# Side-chain swaps in a minibinder against a DUF2282 protein

The target is a DUF2282 domain-containing protein from Hyphomicrobiales, possibly a single domain of it.

Target sequence: MKLTIIASALLLATAAHSAQPYTLTAKESQIAELSATNYAKEKDATFVSCSNQCTRDDHHVACVIADKSGAKSEVQCSYKTPGCLTQ

Starting binder sequence: GIVLEVVDENGNVIEIEFDEEGPYTFTVIELDKSVDLDNILELIVKAIEEYFEKKGEDPKIDVFKSKISDAAMIKVETKNRIIWIFVPIPPQ

Folding the sequences together gives this model.
Amino acid sequence: MKLTIIASALLLATAAHSAQPYTLTAKESQIAELSATNYAKEKDATFVSCSNQCTRDDHHVACVIADKSGAKSEVQCSYKTPGCLTQ
Amino acid sequence: GIVLEVVDENGNVIEIEFDEEGPYTFTVIELDKSVDLDNILELIVKAIEEYFEKKGEDPKIDVFKSKISDAAMIKVETKNRIIWIFVPIPPQ
């Protein structure tokens, strides 16, 4: 009973979290890659890859960079204007 | 804004536009597919260097090329501002 009431109200809020993926255009993928490449250079690391999809409307995708030892980390990089979120 | 002009290998004028003031500019340069990317990037970088050096600024210029495509980005950083120039893959 408590869960059902909460689920009804929160389902309206969580309906805003519907995981409908957005696929980047070719230009958007290029911007994300180059964002991550710049970020990696600032961290003395190298670019590995970026996702071409995201599920949140924050103009960022997950990208992977690798440090000198080969250790990988994930960073959120913009596909609209160059830049990545700092960790 | 500021407009710099570069002539490509085909004789076409390419304009580089950015704000004279402000901390951030992002601009896009569309190239003809016949243009050599490395050659035009060198000319763009040189034009930007000359502009900022004449102003007495010390520009740091980094060029980033895509590993998987012919797209590129030029980052120009001075004391108080960043200018990003995106050069996408030419249209087919």
């Amino acid at each position: 009973m408590k869960l059902t009431i909460i689920a009804s109200a929160l389902l309206l809020a969580t309906a805003a979290h519907s995981a409908q993926p957005y696929t980047l255009t070719a230009k958007e993928s290029q911007i994300a890659e180059l964002s991550a490449t710049n970020y990696a250079k600032e961290k003395d690391a190298t670019f590995v890859s970026c996702s071409n999809q995201c599920t949140r409307d924050d103009h960022h995708v997950a990208c992977v960079i690798a440090d000198k030892s080969g250790a990988k980390s994930e960073v959120q990089c913009s596909y609209k204007t160059p830049g990545c979120l700092t960790q | 804004g500021i407009v710099l002009e570069v002539v490509d290998e085909n004789g076409n004028v390419i304009e580089i536009e950015f704000d004279e003031e402000g901390p951030y500019t992002f601009t896009v340069i569309e190239l003809d597919k016949s243009v050599d990317l490395d050659n035009i990037l060198e000319l763009i970088v040189k034009a930007i260097e000359e502009y900022f050096e004449k102003k007495g600024e010390d520009p740091k210029i980094d060029v980033f090329k895509s590993k998987i495509s012919d797209a590129a980005m030029i980052k120009v950083e001075t004391k108080n501002r960043i200018i990003w120039i995106f050069v996408p893959i030419p249209p087919q």

All structures and binding outcomes here are predictions drawn from modeled complexes, not measurements.

## Round 1: Phe64Ala + Lys65Leu + Ala72Ser

This variant is probably a much worse binder than the starting design, and it has no reliable pose. Binder Phe64, on strand 4, originally rests against the target's helical Thr37, Asn38 and Lys41, a surface alanine is too short to cover. Lys65 and Ala72 only graze target Leu34, so losing the ring is the likeliest cause, though no swap is isolated.

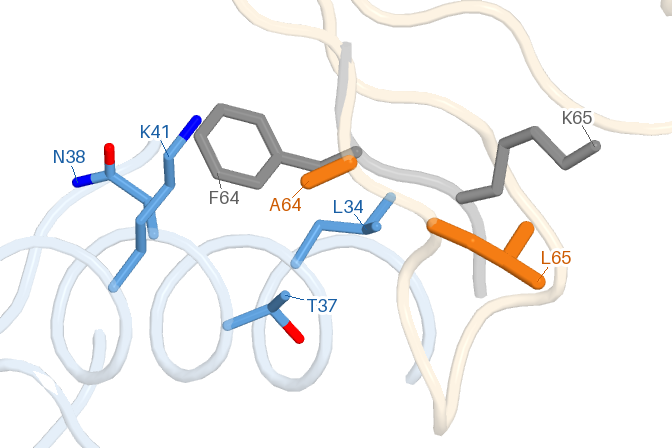
Phe64Ala and Lys65Leu, laid onto the earlier pose near target Leu34, Thr37, Asn38 and Lys41, with old side chains gray, new ones orange and target residues blue. Throughout, dashed lines are the polar contacts of just the one model drawn; the text goes by what most predictions agree on, which may be fewer bonds.

## Round 2: Phe26His + Lys65Leu + Ala72Met

These swaps are likely a major setback, again leaving the binder's placement uncertain. Its Phe26, on strand 3, lies against the target's loop residues Thr81 and Pro82. Histidine is smaller and more polar and may suit them poorly, although the recurring Lys65Leu or the bulkier Met72 could also be responsible.

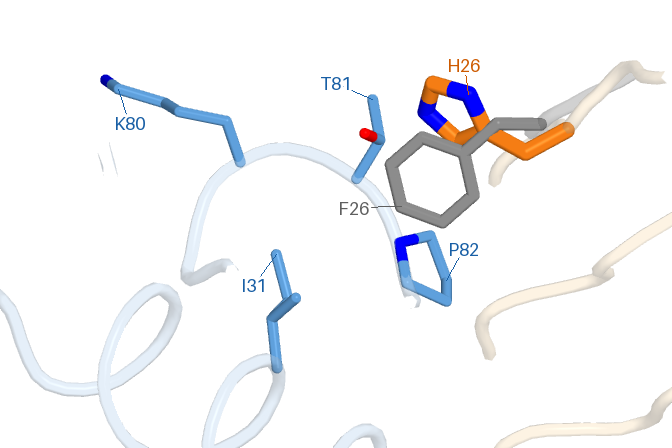
Phe26His, laid onto the earlier pose beside target Ile31, Lys80, Thr81 and Pro82.

## Round 3: Tyr24Val + Phe26Tyr + Phe64Met

This combination is expected to weaken binding sharply, and no dependable complex emerges. The binder's Tyr24 and Phe26 both touch target Thr81; valine shortens the first, while tyrosine adds a hydroxyl to the second. Met64 stays hydrophobic but lacks a flat ring, so two separate patches may suffer together.

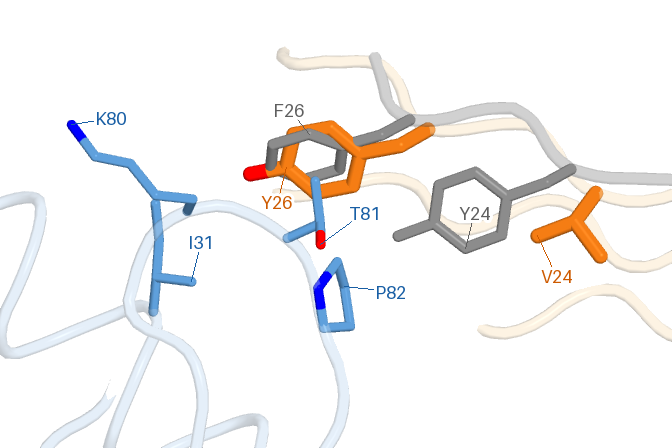
Phe26Tyr and Tyr24Val near target Ile31, Lys80, Thr81 and Pro82.

## Round 4: Phe64Tyr + Lys65Arg + Ser66Met

Against the target, this variant is predicted to perform far worse than the best design so far. Its pose is unresolved. Binder Ser66, in a loop, donates a hydrogen bond to target Glu33 that methionine's side chain cannot replace. Tyr64 and Arg65 preserve ring and charge respectively, but their extra bulk may contribute.

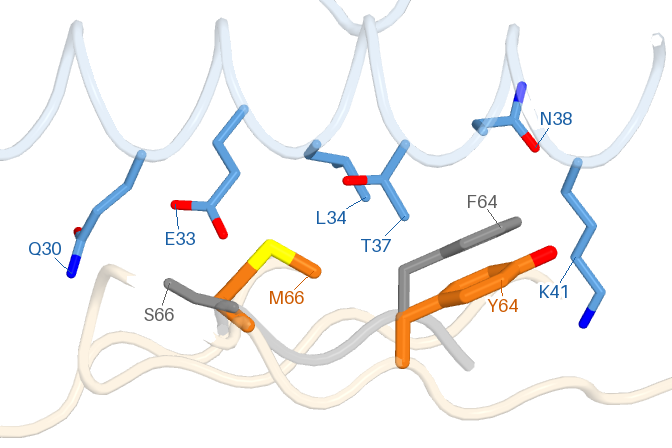
Phe64Tyr and Ser66Met near target Gln30, Glu33, Leu34, Thr37, Asn38 and Lys41.

## Round 5: Thr25Met + Lys67Arg

The pair probably makes a worse binder. In the binder's loop, Arg67 keeps lysine's backbone hydrogen bond to target Glu33 but loses its packing against target Phe47. That loss may matter, yet Met25 could act indirectly from strand 3, where neither it nor the original threonine makes lasting contact.

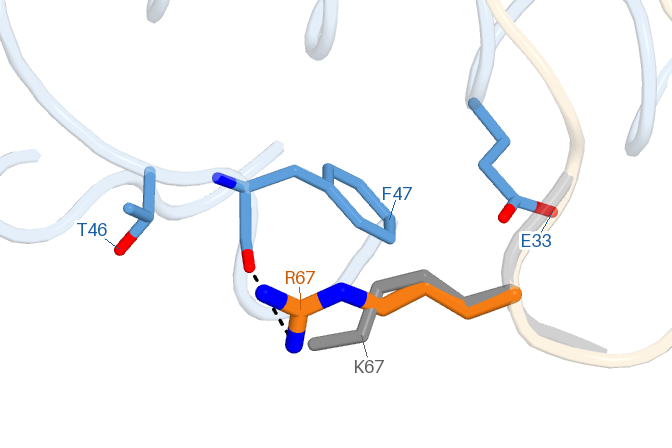
Lys67Arg beside target Glu33, Thr46 and Phe47.

## Round 6: Ile40Val + Ser66Thr + Asp70Asn

These swaps are likely a large improvement. Binder Thr66 trades serine's hydrogen bond to target Glu33 for packing against Gln30, Glu33 and Leu34, and binder Ile89 gains a backbone hydrogen bond to target Gln30. Threonine's extra methyl group plausibly fills space along the target helix.

Positions 40, in the binder's helix, and 70, in its loop, have no persistent target contact before or after, but may share the credit. All three swaps are carried forward in the new best design so far.

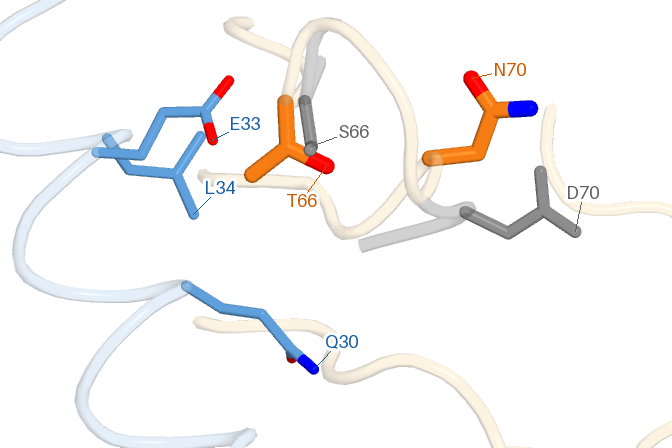
Ser66Thr and Asp70Asn near target Gln30, Glu33 and Leu34.

## Round 7: Ile48Val + Glu53Lys + Lys65Tyr

This set is expected to weaken binding greatly, with no trustworthy pose remaining. Binder Ile48 and Glu53 sit in the helix without stable target contacts, and Lys65 only brushes target Leu34. The contacts do not explain the result; the charge reversal at 53 or the bulky ring at 65 might act indirectly.

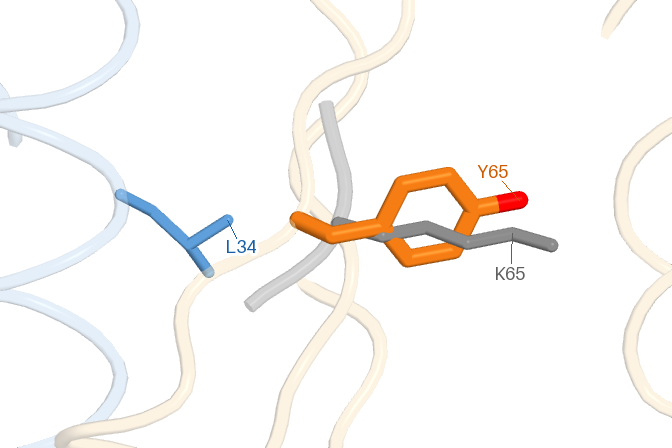
Lys65Tyr, laid onto the earlier pose near target Leu34.

## Round 8: Glu30Pro + Phe64His + Phe86Leu

The variant is predicted to fare far worse than the best design so far and cannot be placed with confidence. Proline removes the charge that binder Glu30, in a loop, pairs with target Lys27, and His64 makes a packing ring more polar. On strand 6, binder Phe86 spans target Lys27, Gln30, Ile31 and Leu34, which leucine would probably cover less fully.

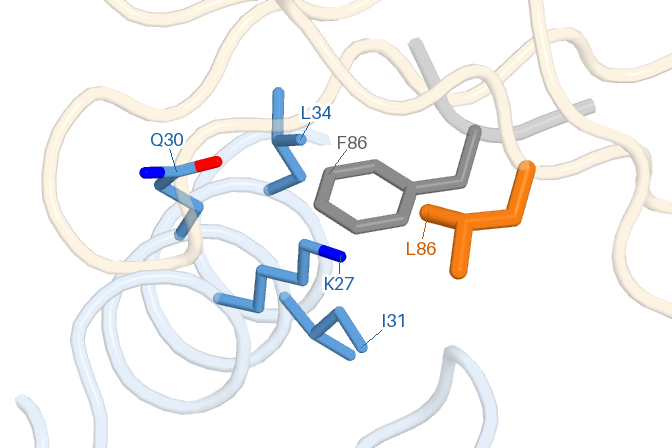
Phe86Leu, laid onto the earlier pose against target Lys27, Gln30, Ile31 and Leu34.

## Round 9: Ile48Val + Ser69Gly

This pair probably gives a better binder. Neither new residue holds a target contact, and Gly69 gives up serine's faint touch on target Gln30. Nearby, however, binder Lys67 gains a hydrogen bond to the backbone of target Val48, and binder Asn70 gains one to target Gln30, which Ile89 now releases.

Glycine's flexibility may let the loop settle differently, though the helix swap could also contribute. Both are carried forward, and Ile48Val's presence here suggests that round 7's loss involved its partners.

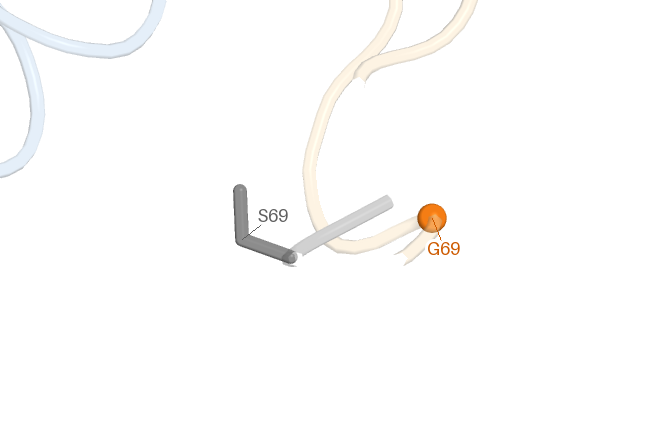
Ser69Gly, with the old binder laid onto the new pose and no target residue close enough to be drawn.

## Round 10: Lys67Arg + Ile68Ala

These loop swaps are likely a wash, and neither is kept. Binder Arg67 retains lysine's contacts with target Glu33, Phe47 and Val48 and adds a hydrogen bond to the Phe47 backbone, while position 68 remains out of steady contact. Arginine appears tolerable in this setting, but an additional hydrogen bond does not guarantee a gain.

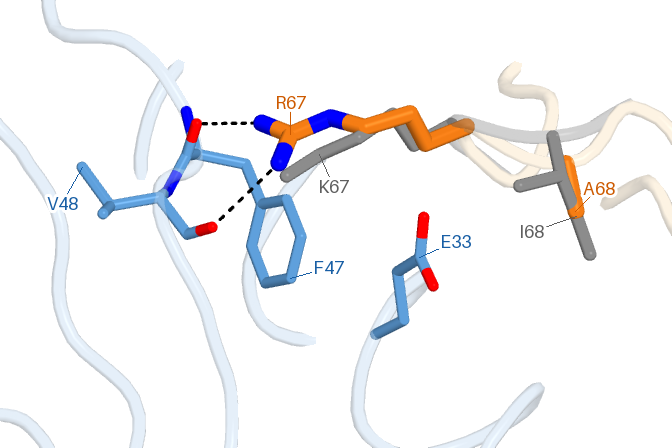
Lys67Arg and Ile68Ala near target Glu33, Phe47 and Val48.

## Round 11: Ile29Asp + Lys67Arg

This pairing is expected to weaken binding severely. Binder Arg67 still meets target Glu33 and Phe47 but lacks the bond to Val48. Elsewhere, binder Phe26 loses target Pro82, Glu30 loses its salt bridge to target Lys27, and Phe64 loses target Thr37.

Since arginine is tolerated in round 10, suspicion falls on Ile29Asp. Position 29 has no steady target contact, but replacing a strand-favoring hydrophobic residue with a charge could distort strand 3.

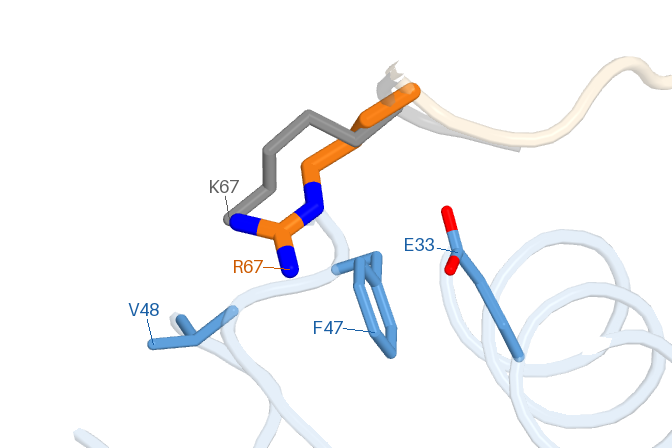
Lys67Arg beside target Glu33, Phe47 and Val48.

## Round 12: Asp62Glu + Ile89Lys

In the models, this variant performs on par with the best design so far, and it is not adopted. On strand 4, binder Glu62 preserves the salt bridge to target Lys41, suggesting that either acid can reach. Lys89, in a binder loop, forms a backbone hydrogen bond to target Gln30 while Asn70 loses its own, an apparently even exchange.

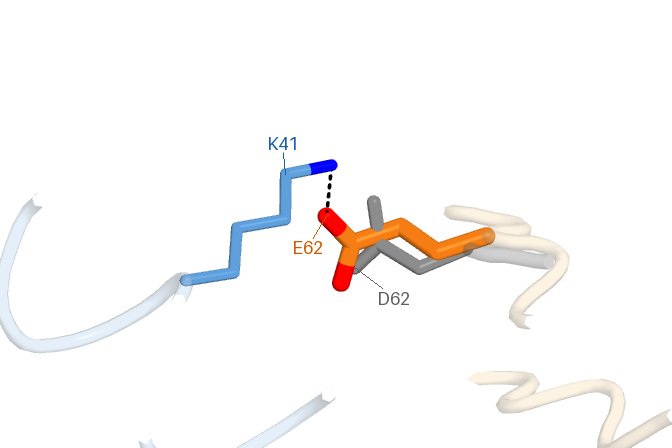
Asp62Glu beside target Lys41.

## Round 13: Phe26Tyr + Glu30Pro

The result is probably a much worse binder, with no credible pose. Binder Phe26 by now nestles against target Ile31 as well as Thr81 and Pro82, where a hydroxyl may be hard to accommodate. Pro30 cannot pair with target Lys27 and also restricts the backbone. Either swap could account for the loss.

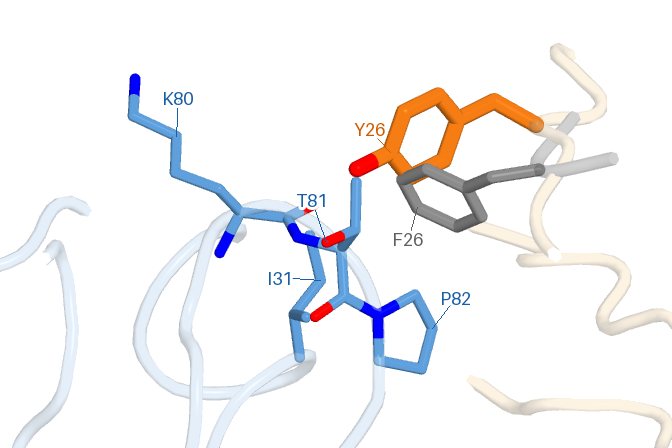
Phe26Tyr, laid onto the earlier pose near target Ile31, Lys80, Thr81 and Pro82.

## Round 14: Glu30His + Phe64His + Ala71Val

This trio is likely a serious setback, and the modeled docking is unreliable. The histidines remove the binder's acidic partner for target Lys27 and its nonpolar ring over target Thr37, Asn38 and Lys41. Binder Ala71, on strand 5, sits against target Gln30, where a branched valine may be too large.

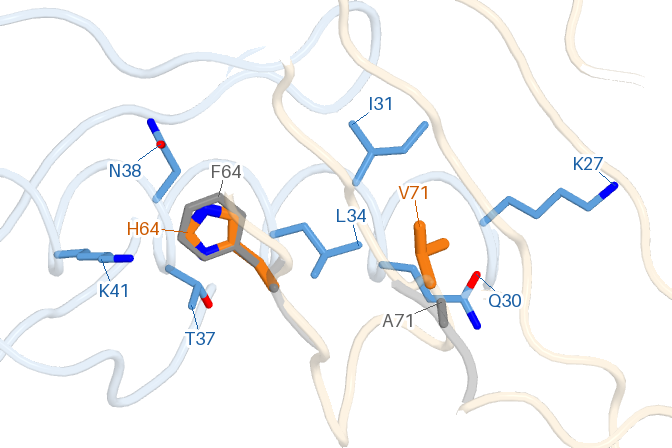
Phe64His and Ala71Val, laid onto the earlier pose near target Lys27, Gln30, Ile31, Leu34, Thr37, Asn38 and Lys41.

## Round 15: Tyr24Gln + Phe26Tyr + Asp32Pro

These swaps are expected to weaken binding substantially. Binder Tyr26 keeps target Pro82 but loses Ile31 and Thr81, consistent with its hydroxyl displacing the ring. Position 24 no longer has a lasting contact with either residue, nor does loop position 32, though both swaps could alter the binder's shape.

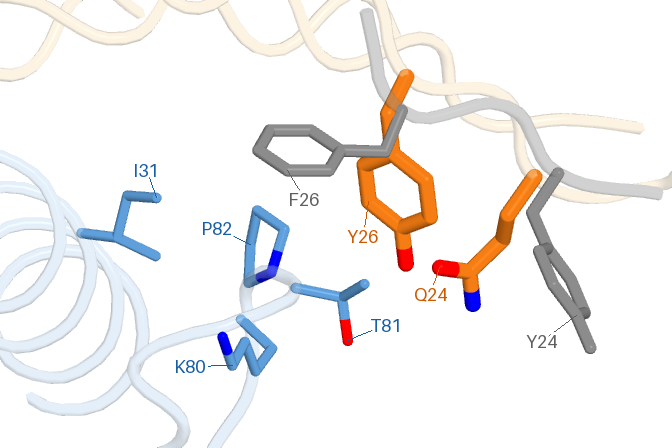
Phe26Tyr and Tyr24Gln near target Ile31, Lys80, Thr81 and Pro82.

## Round 16: Glu30Phe + Lys65Glu + Ala71Thr

Against the target, this variant is predicted to fall far short of the best design so far, and its position is undetermined. Binder Phe30 cannot form the salt bridge to target Lys27, and Thr71 may crowd target Gln30. Glu65 reverses a charge at the interface's edge, near target Leu34. These effects cannot be separated.

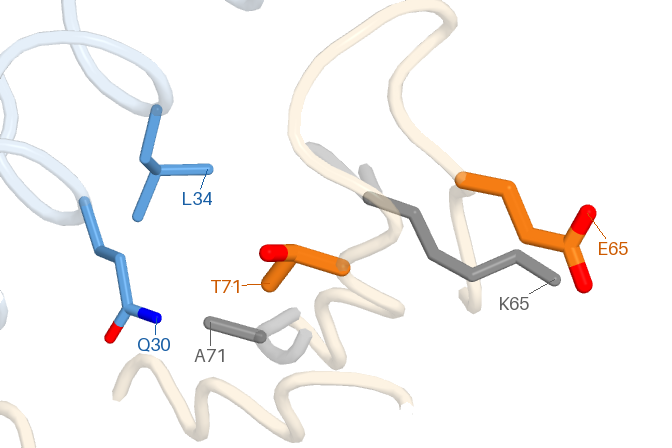
Ala71Thr and Lys65Glu near target Gln30 and Leu34.

## Round 17: Asn70His + Ala71Asp + Phe86Lys

This is probably a far worse binder, lacking a convincing pose. All three original binder residues touch target Gln30, Asn70 through a hydrogen bond as well as packing. Histidine changes that geometry, while Asp71 and Lys86 introduce charges into a packed patch, the latter likely unwelcome beside target Lys27, Ile31 and Leu34.

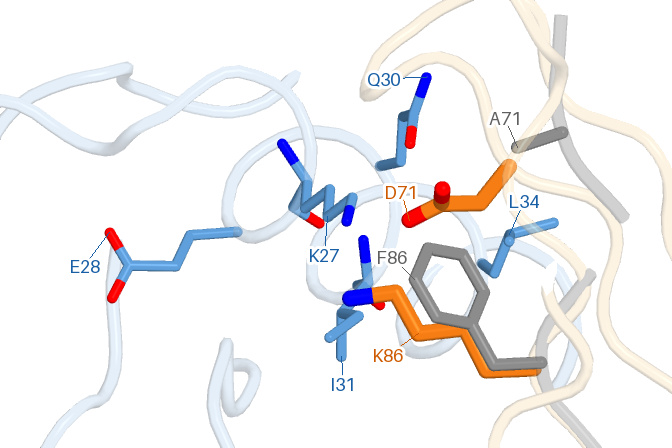
Phe86Lys and Ala71Asp, laid onto the earlier pose near target Lys27, Glu28, Gln30, Ile31 and Leu34.

## The final design

The best design overall comes from round 9 and carries Ile40Val + Ile48Val + Ser66Thr + Ser69Gly + Asp70Asn. It is predicted to bind far better than the start, with a confidently modeled interface.

Final binder sequence: GIVLEVVDENGNVIEIEFDEEGPYTFTVIELDKSVDLDNVLELIVKAVEEYFEKKGEDPKIDVFKTKIGNAAMIKVETKNRIIWIFVPIPPQ

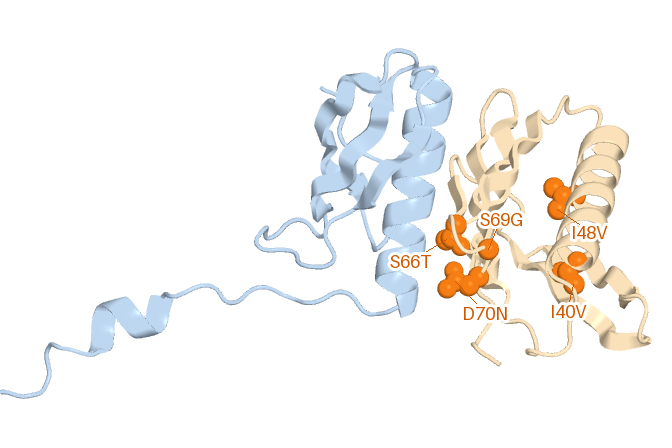
The final complex, with the target pale blue, the binder pale orange and side chains that differ from the start as orange spheres.

## What this target wants from a binder

The predictions favor nonpolar packing along the target's helical face from Lys27 to Lys41 and against its Thr81 and Pro82 loop. Binder Phe26, Phe64 and Phe86 carry much of this, and every variant replacing one fares far worse, though always with accompanying swaps. Binder Met73, Trp84 and Pro88 add packing but are untested.

Complementary charges border these contacts: glutamate at binder position 30 for target Lys27, either acid at 62 for target Lys41, and the untested Lys75 for target Glu42.

Near target Gln30 and Glu33, the models favor a binder loop with compact Thr66, flexible Gly69 and hydrogen-bonding Asn70, followed by a small Ala71. Lys67 reaches target Phe47 and Val48, and arginine offers no evident advantage there.

The predictions argue against shrinking the phenylalanines or making them polar, removing Glu30's charge, enlarging Ala71 and putting aspartate at binder position 29. Binder Lys65 is also best retained: despite its slight contact, every variant that changes it is predicted to bind much worse.